# Nanobody mutations at the helical face of a DUF2849 protein

The site on this DUF2849 domain-containing protein from Hyphomicrobiales posed a problem of mixed chemistry. A helix and its neighbouring strands and loops presented acidic, basic and hydroxyl groups among small nonpolar patches, so a binder had to bury surface without stranding polar atoms. All structures and binding outcomes here were computational predictions, not assay results.

Target sequence: MKVLTANRLKDGEVVYYNHAEGWTPTFAGASIARDTETVETLQKTGAAAAARNEVVDVNLIDVMHDGDDIKPLRLREIIRASGPTTHPQFAR

Starting nanobody: QVQLQESGGGLVQAGGSLRLSCAASGQISSLIEMGWFRQAPGKEREFVALIQKHFDSTYYADSVQGRFTISRDNAETTVYLQMNSLKPEDTAVYYCAAADYLPLGPEEYYDYWGQGTQVTVSS

Structure prediction before any mutation:
């Protein structure tokens, strides 16, 4: 299972893509790609946003079930989803 | 390459119904999001409805919510807009649009456009 993520160009905030709302700062709201075609759709969607200078560092991250919720598979992405801003003195 | 052709426009009395069709041809398997826009005389083109191949999602402009329904056929080659309870304010040229990703509404993000079909709602 994969989720599309990036950093918003205007403020550097970590964002996740939702198919109904667009780019959102909330990992829990991210749309989940469960098959190859949906992964490719999110890749194209991220690439188009980057080409429009809306986001940078577009990436598809692996996610897994955590009970009824989802979480990133990699520790670095768990930390990124819950935490640091571009101002390290303010944790999220 | 994708080509879009609208049909089903016409003149209808207020309170009536009309169904628009958008037939896609060419490399249609790549189409992910299709939608409808409209442009009334002297106004900017505005979003009406969209349907997404993935997530089984539809979305509507507030002005048409509950009156219009977007759908697609089983082969996903034709998208429909069922327009019920039509008002004079719905008078516009209706355009079909499509993309091979998720534009989610802004017209400048859609790559493929039809020629438009006129809908006129009389009092």

Residues were numbered sequentially along each chain, not by an antibody scheme. Mutations always refer to the nanobody, and target residues are identified as such. Each design was built on and compared with the template, the best sequence up to that point.

## H54G and P106N

H54G in CDR2 with P106N in CDR3 was predicted to improve binding, and this design became the template. H54 had lain against target E37, T38 and T41, hydrogen bonding to both threonines, whereas glycine only grazed the helix. K53 traded its salt bridge to target E37 for packing, and F55 gained contact with target T41 and L42. Closer seating of F55 may have outweighed the lost polar bonds. Position 106 made no lasting contact, but its contribution could not be separated.

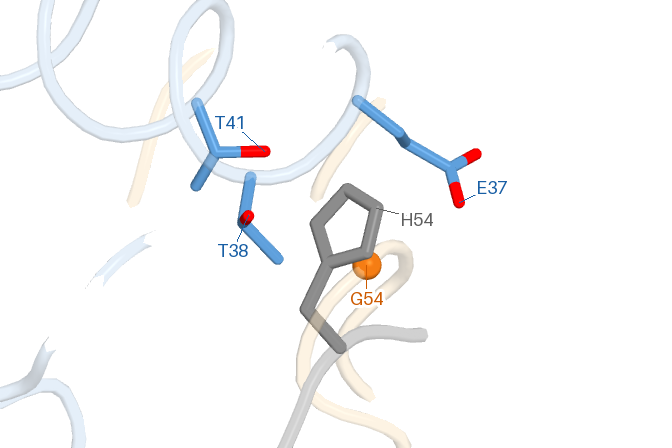
H54G beside target E37, T38 and T41, with the old side chain gray, the new orange and target residues blue. Here and below, any dashes link polar atoms that lie close in one sampled model; a bond that most other predictions lack is treated as absent in the text.

## Y101W and L104F

A large impairment of binding was predicted for the CDR3 pair Y101W and L104F. Y101 had rested on target K44, T45 and A48, and L104 on target H19 and E21. No reliable complex emerged, so crowding by the larger rings remained only a possibility.

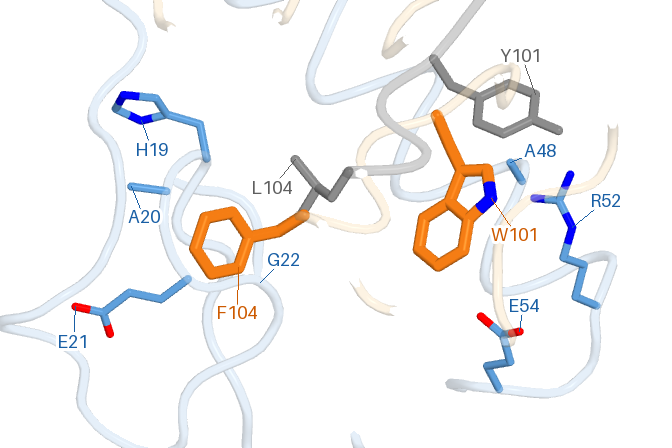
Y101W and L104F with target H19, E21, A48 and R52.

## Y101H and L104F

Y101H combined with L104F was predicted to impair binding severely. Histidine offered a smaller, more polar ring to the helical patch that tyrosine had covered, but the nanobody could not be placed with confidence. Because L104F recurred, the loss could not be assigned to position 101.

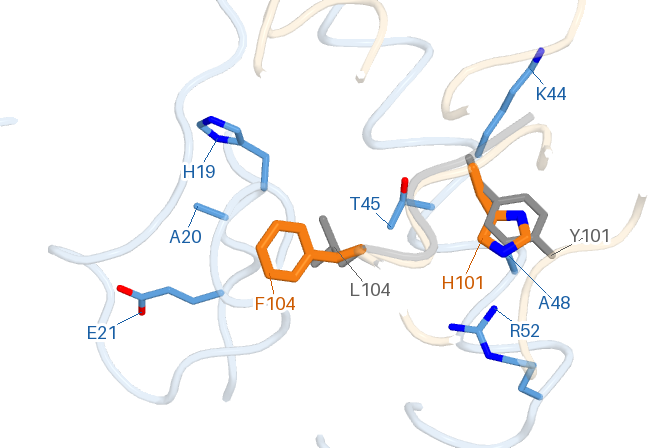
Y101H and L104F with target H19, E21, K44, T45 and A48.

## Y59W and L102Y

With Y59W in CDR2 and L102Y in CDR3, predicted binding was greatly impaired. Y59 had touched target A20. L102 had nestled among target Y17, H19 and T41, its backbone hydrogen bonding to target Y17 and T45. A phenol might have suited that space poorly, although the model was too uncertain to show this.

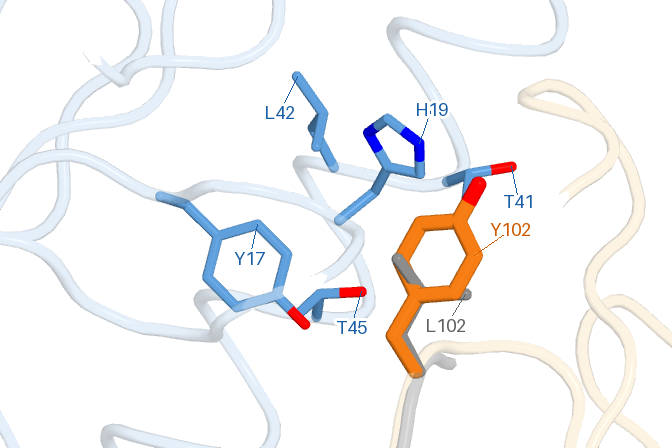
L102Y among target Y17, H19, T41 and T45.

## Y101M and L102Y

The design carrying Y101M and L102Y was predicted to impair binding sharply. It exchanged a flat ring on the target helix for a flexible chain while enlarging the adjacent leucine. No dependable binding geometry was obtained.

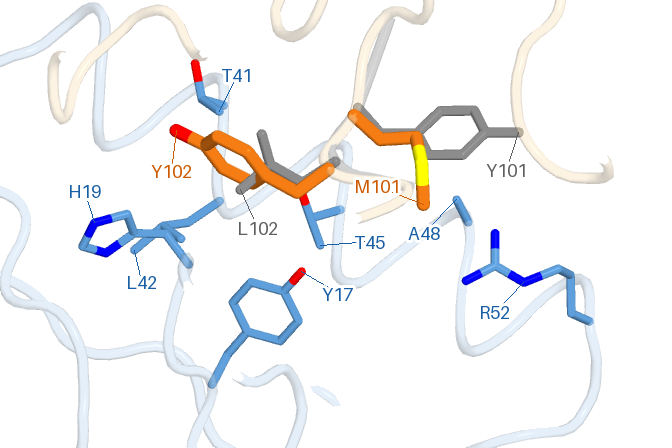
Y101M and L102Y with target Y17, H19, T45 and A48.

## Y59S and D111Q

Predicted binding improved with Y59S and the CDR3 mutation D111Q, and both entered the template. Serine gave up the contact with target A20, and S57 lost its hydrogen bond to target H19. Position 111 shed a negative charge but had no persistent target contact before or after. The contacts did not explain the gain.

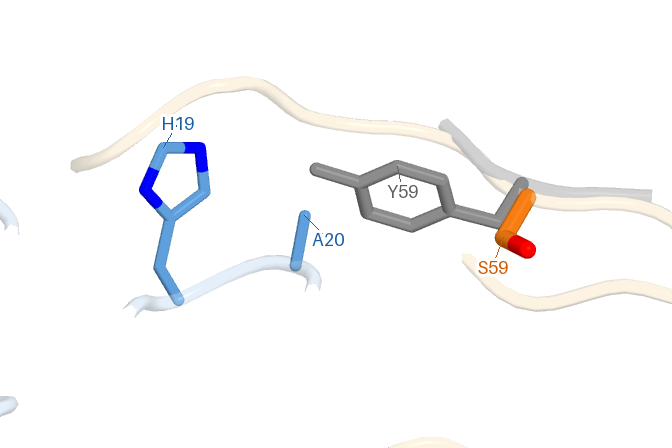
Y59S near target H19 and A20.

## Y101T and Y109Q

Y101T and Y109Q, both in CDR3, were predicted to impair binding. Threonine still touched target K44 and T45 but no longer reached target A48. Y109 had lain against target R52 and hydrogen bonded to target E54; glutamine kept the packing but bonded to R52 instead. K53 regained its salt bridge, while F55 left target T41. Reduced aromatic coverage of the helix plausibly contributed.

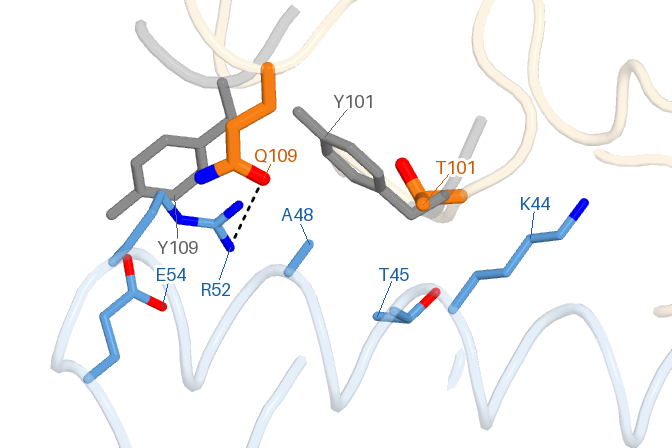
Y101T and Y109Q with target K44, T45, A48, R52 and E54.

## S30L and L102V

Pairing S30L in CDR1 with L102V was predicted to impair binding markedly. Residue 30 gained a backbone hydrogen bond to target K44, but the shorter valine lost target Y17, H19 and T41, retaining only T45. This suggested that leucine's reach helped link the target's strand and helix.

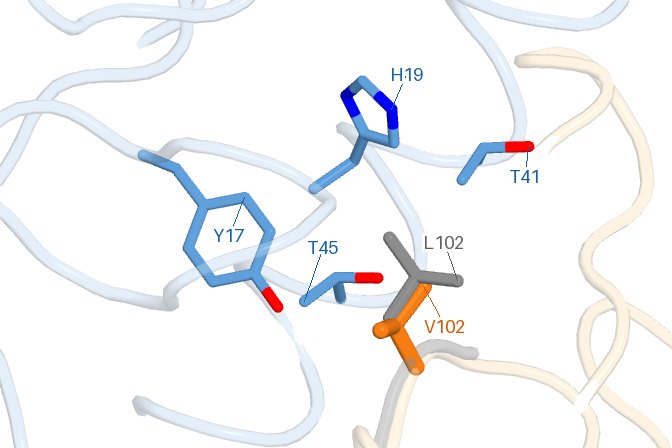
L102V among target Y17, H19, T41 and T45.

## G54L and L102F

G54L with L102F produced a large predicted impairment of binding. L54 restored packing along target E37, T38 and T41, and F102 kept the leucine's contacts while adding packing on target L42 and T45. K53 and D100 formed salt bridges to target E37 and K44, respectively. F55, however, lost target T41 and L42, so the added bulk may have displaced a better-fitting group.

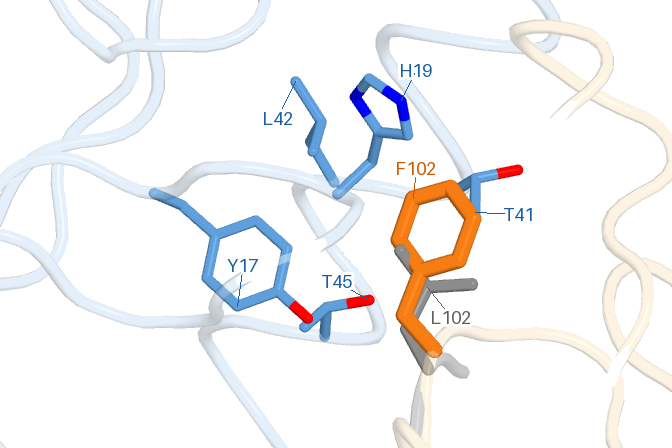
L102F among target Y17, H19, T41, L42 and T45.

## L102F and Y109F

Binding was predicted to be strongly impaired by L102F and Y109F. The former enlarged the side chain between the target's strand and helix; the latter removed the hydroxyl suited to bonding with target E54. Without a credible complex, their effects stayed unresolved.

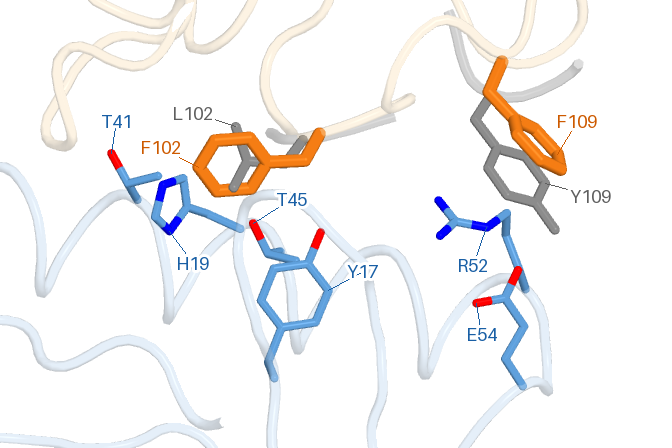
L102F and Y109F with target Y17, T41, R52 and E54.

## L102S and Y109E

L102S together with Y109E was predicted to impair binding. Serine lost the leucine's packing and kept only the backbone bond to target T45. E109 formed a salt bridge with target R52 but sat close to target E54, where repulsion may have offset the benefit. New CDR1 contacts with target E40 and K44 did not compensate.

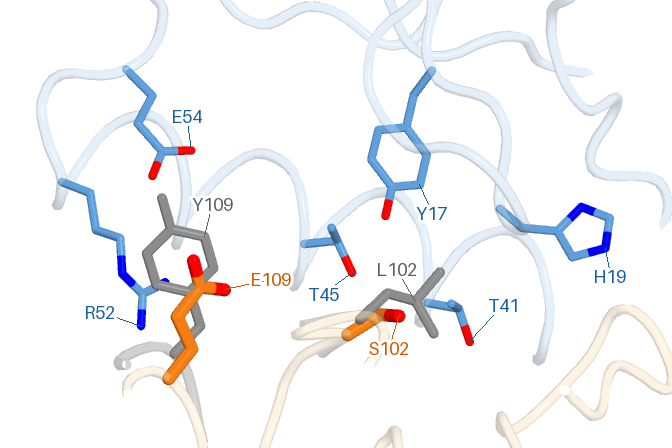
L102S and Y109E with target Y17, T45, R52 and E54.

## G54S and F55Y

The CDR2 mutations G54S and F55Y left predicted binding essentially unchanged, and the template was retained. S54 hydrogen bonded to target T41. Y55 kept target H19, S31 and T38 and bonded to the backbone of target I32, but lost target T41 and L42. Polar gains apparently balanced lost packing.

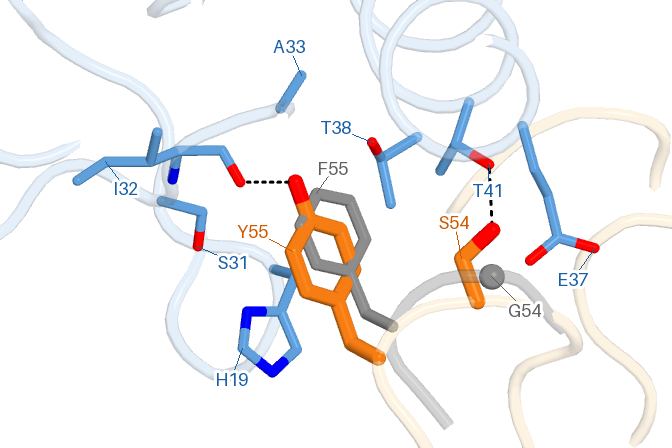
G54S and F55Y with target H19, S31, I32, T38 and T41.

## S57Y and L104Y

S57Y in CDR2 and L104Y were predicted to impair binding substantially. Y57 covered target H19 and A20, where serine had only brushed H19, and Y104 extended the contact at target E21 to G22. These added contacts gave no clear reason for the decline.

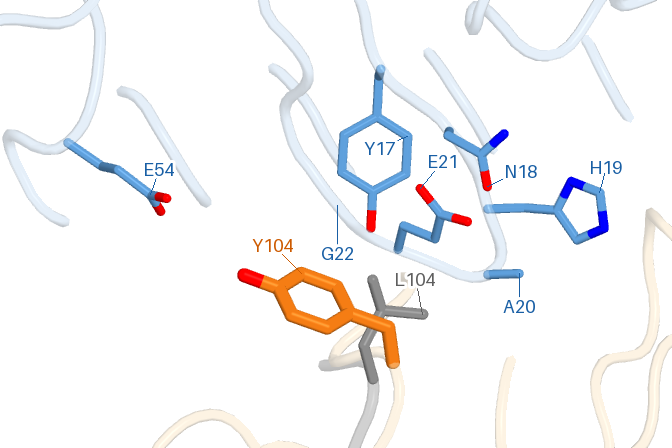
L104Y near target E21 and G22.

## I32Q and P103G

I32Q in CDR1 with P103G in CDR3 was predicted to improve binding and was carried forward as the template. Isoleucine had simply packed against target T41. Glutamine preserved that contact, hydrogen bonded to the threonine and reached target K44, to which the S30 backbone also bonded. An amide probably suited this polar surface. Neither residue at 103 engaged the target steadily, though glycine could have loosened the loop. The gain came despite L102 losing its backbone bond to target Y17 and framework E76 approaching the like-charged target E37.

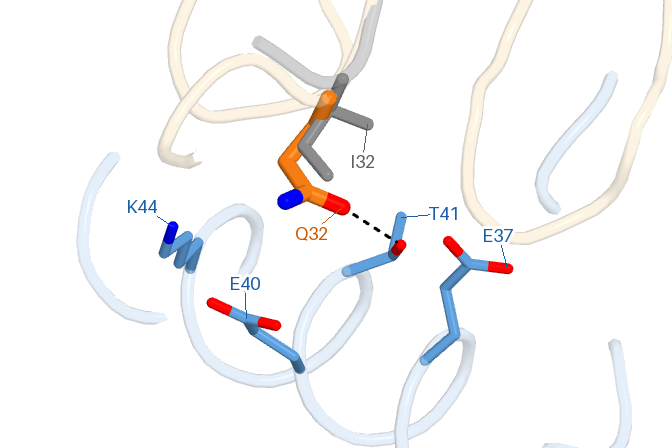
I32Q beside target E37, E40, T41 and K44.

## D100Y and Y101D

A severe predicted impairment of binding followed the CDR3 mutations D100Y and Y101D. D100 had only skimmed target K44, while Y101 had covered target K44, T45 and A48. Placing a carboxylate over that partly nonpolar patch was probably costly, but no trustworthy complex was available to confirm it.

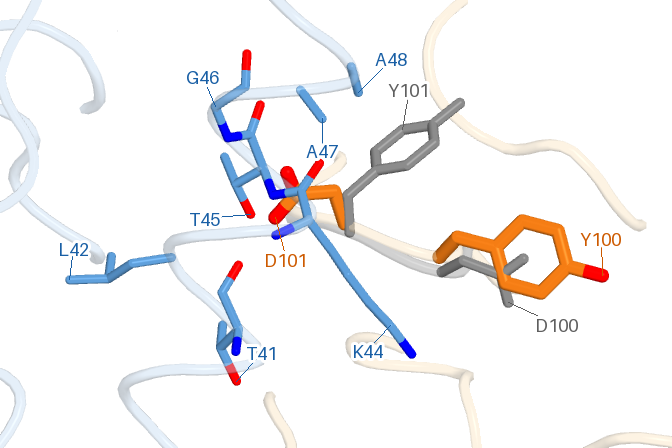
D100Y and Y101D, laid onto the template's pose, near target K44, T45 and A48.

## D100Y and Y109Q

Combining D100Y with Y109Q was predicted to impair binding. Y100 remained marginal to target K44, and Q109 again bonded to target R52 rather than E54. The milder loss than in the preceding design was consistent with Y101 mattering, although the partner mutations differed.

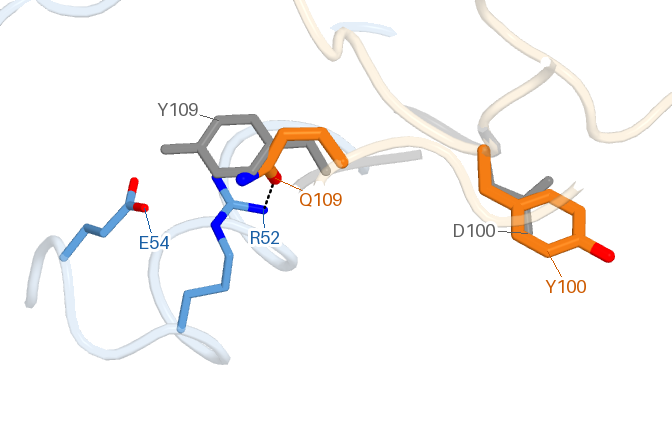
D100Y and Y109Q, with target R52 and E54.

## G54Y and Y109R

Predicted binding was about the same with G54Y and Y109R, which were not adopted. Y54 packed against target E37 as K53 lost that contact, and E76 no longer lay near the acid. R109 formed a salt bridge with target E54 but lay against the positive target R52, so attraction and repulsion may have cancelled.

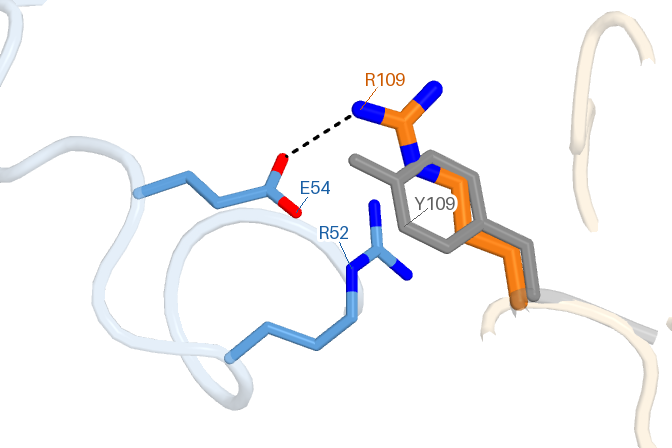
Y109R beside target R52 and E54.

## The best design and what the site favored

The best design carried I32Q, H54G, Y59S, P103G, P106N and D111Q. It was predicted to bind far better than the starting nanobody, with a confidently modelled interface.

Final nanobody: QVQLQESGGGLVQAGGSLRLSCAASGQISSLQEMGWFRQAPGKEREFVALIQKGFDSTSYADSVQGRFTISRDNAETTVYLQMNSLKPEDTAVYYCAAADYLGLGNEEYYQYWGQGTQVTVSS

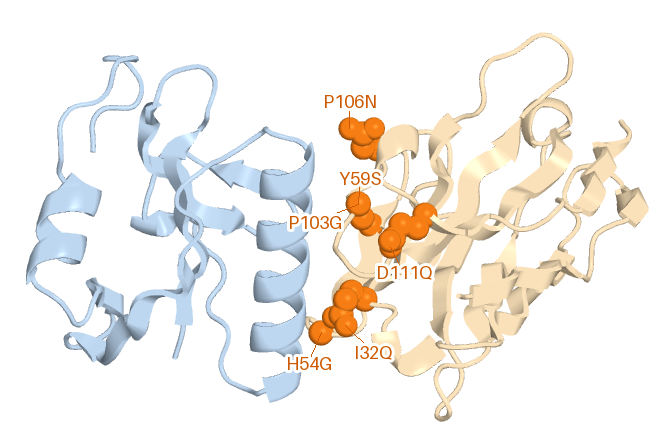
The final complex, with the target pale blue, the nanobody pale orange and side chains differing from the start as orange spheres.

Because mutations came in pairs, individual preferences remained inferences. The predictions favored a nonpolar core of F55 against target H19, S31, T38, T41 and L42, Y101 across target K44, T45 and A48, and L102 among target Y17, H19 and T41. They also favored an amide at 32 beside target T41, and a tyrosine at 109 that could lie on target R52 and bond to target E54 without carrying a charge. Glycine sufficed at 54, although serine and tyrosine were tolerated in the pairs tried.

The predictions argued against replacing Y101, making L102 larger or smaller, or putting an aromatic ring at 104, since every such design had impaired predicted binding. Extra bulk and new salt bridges were not in themselves rewarded.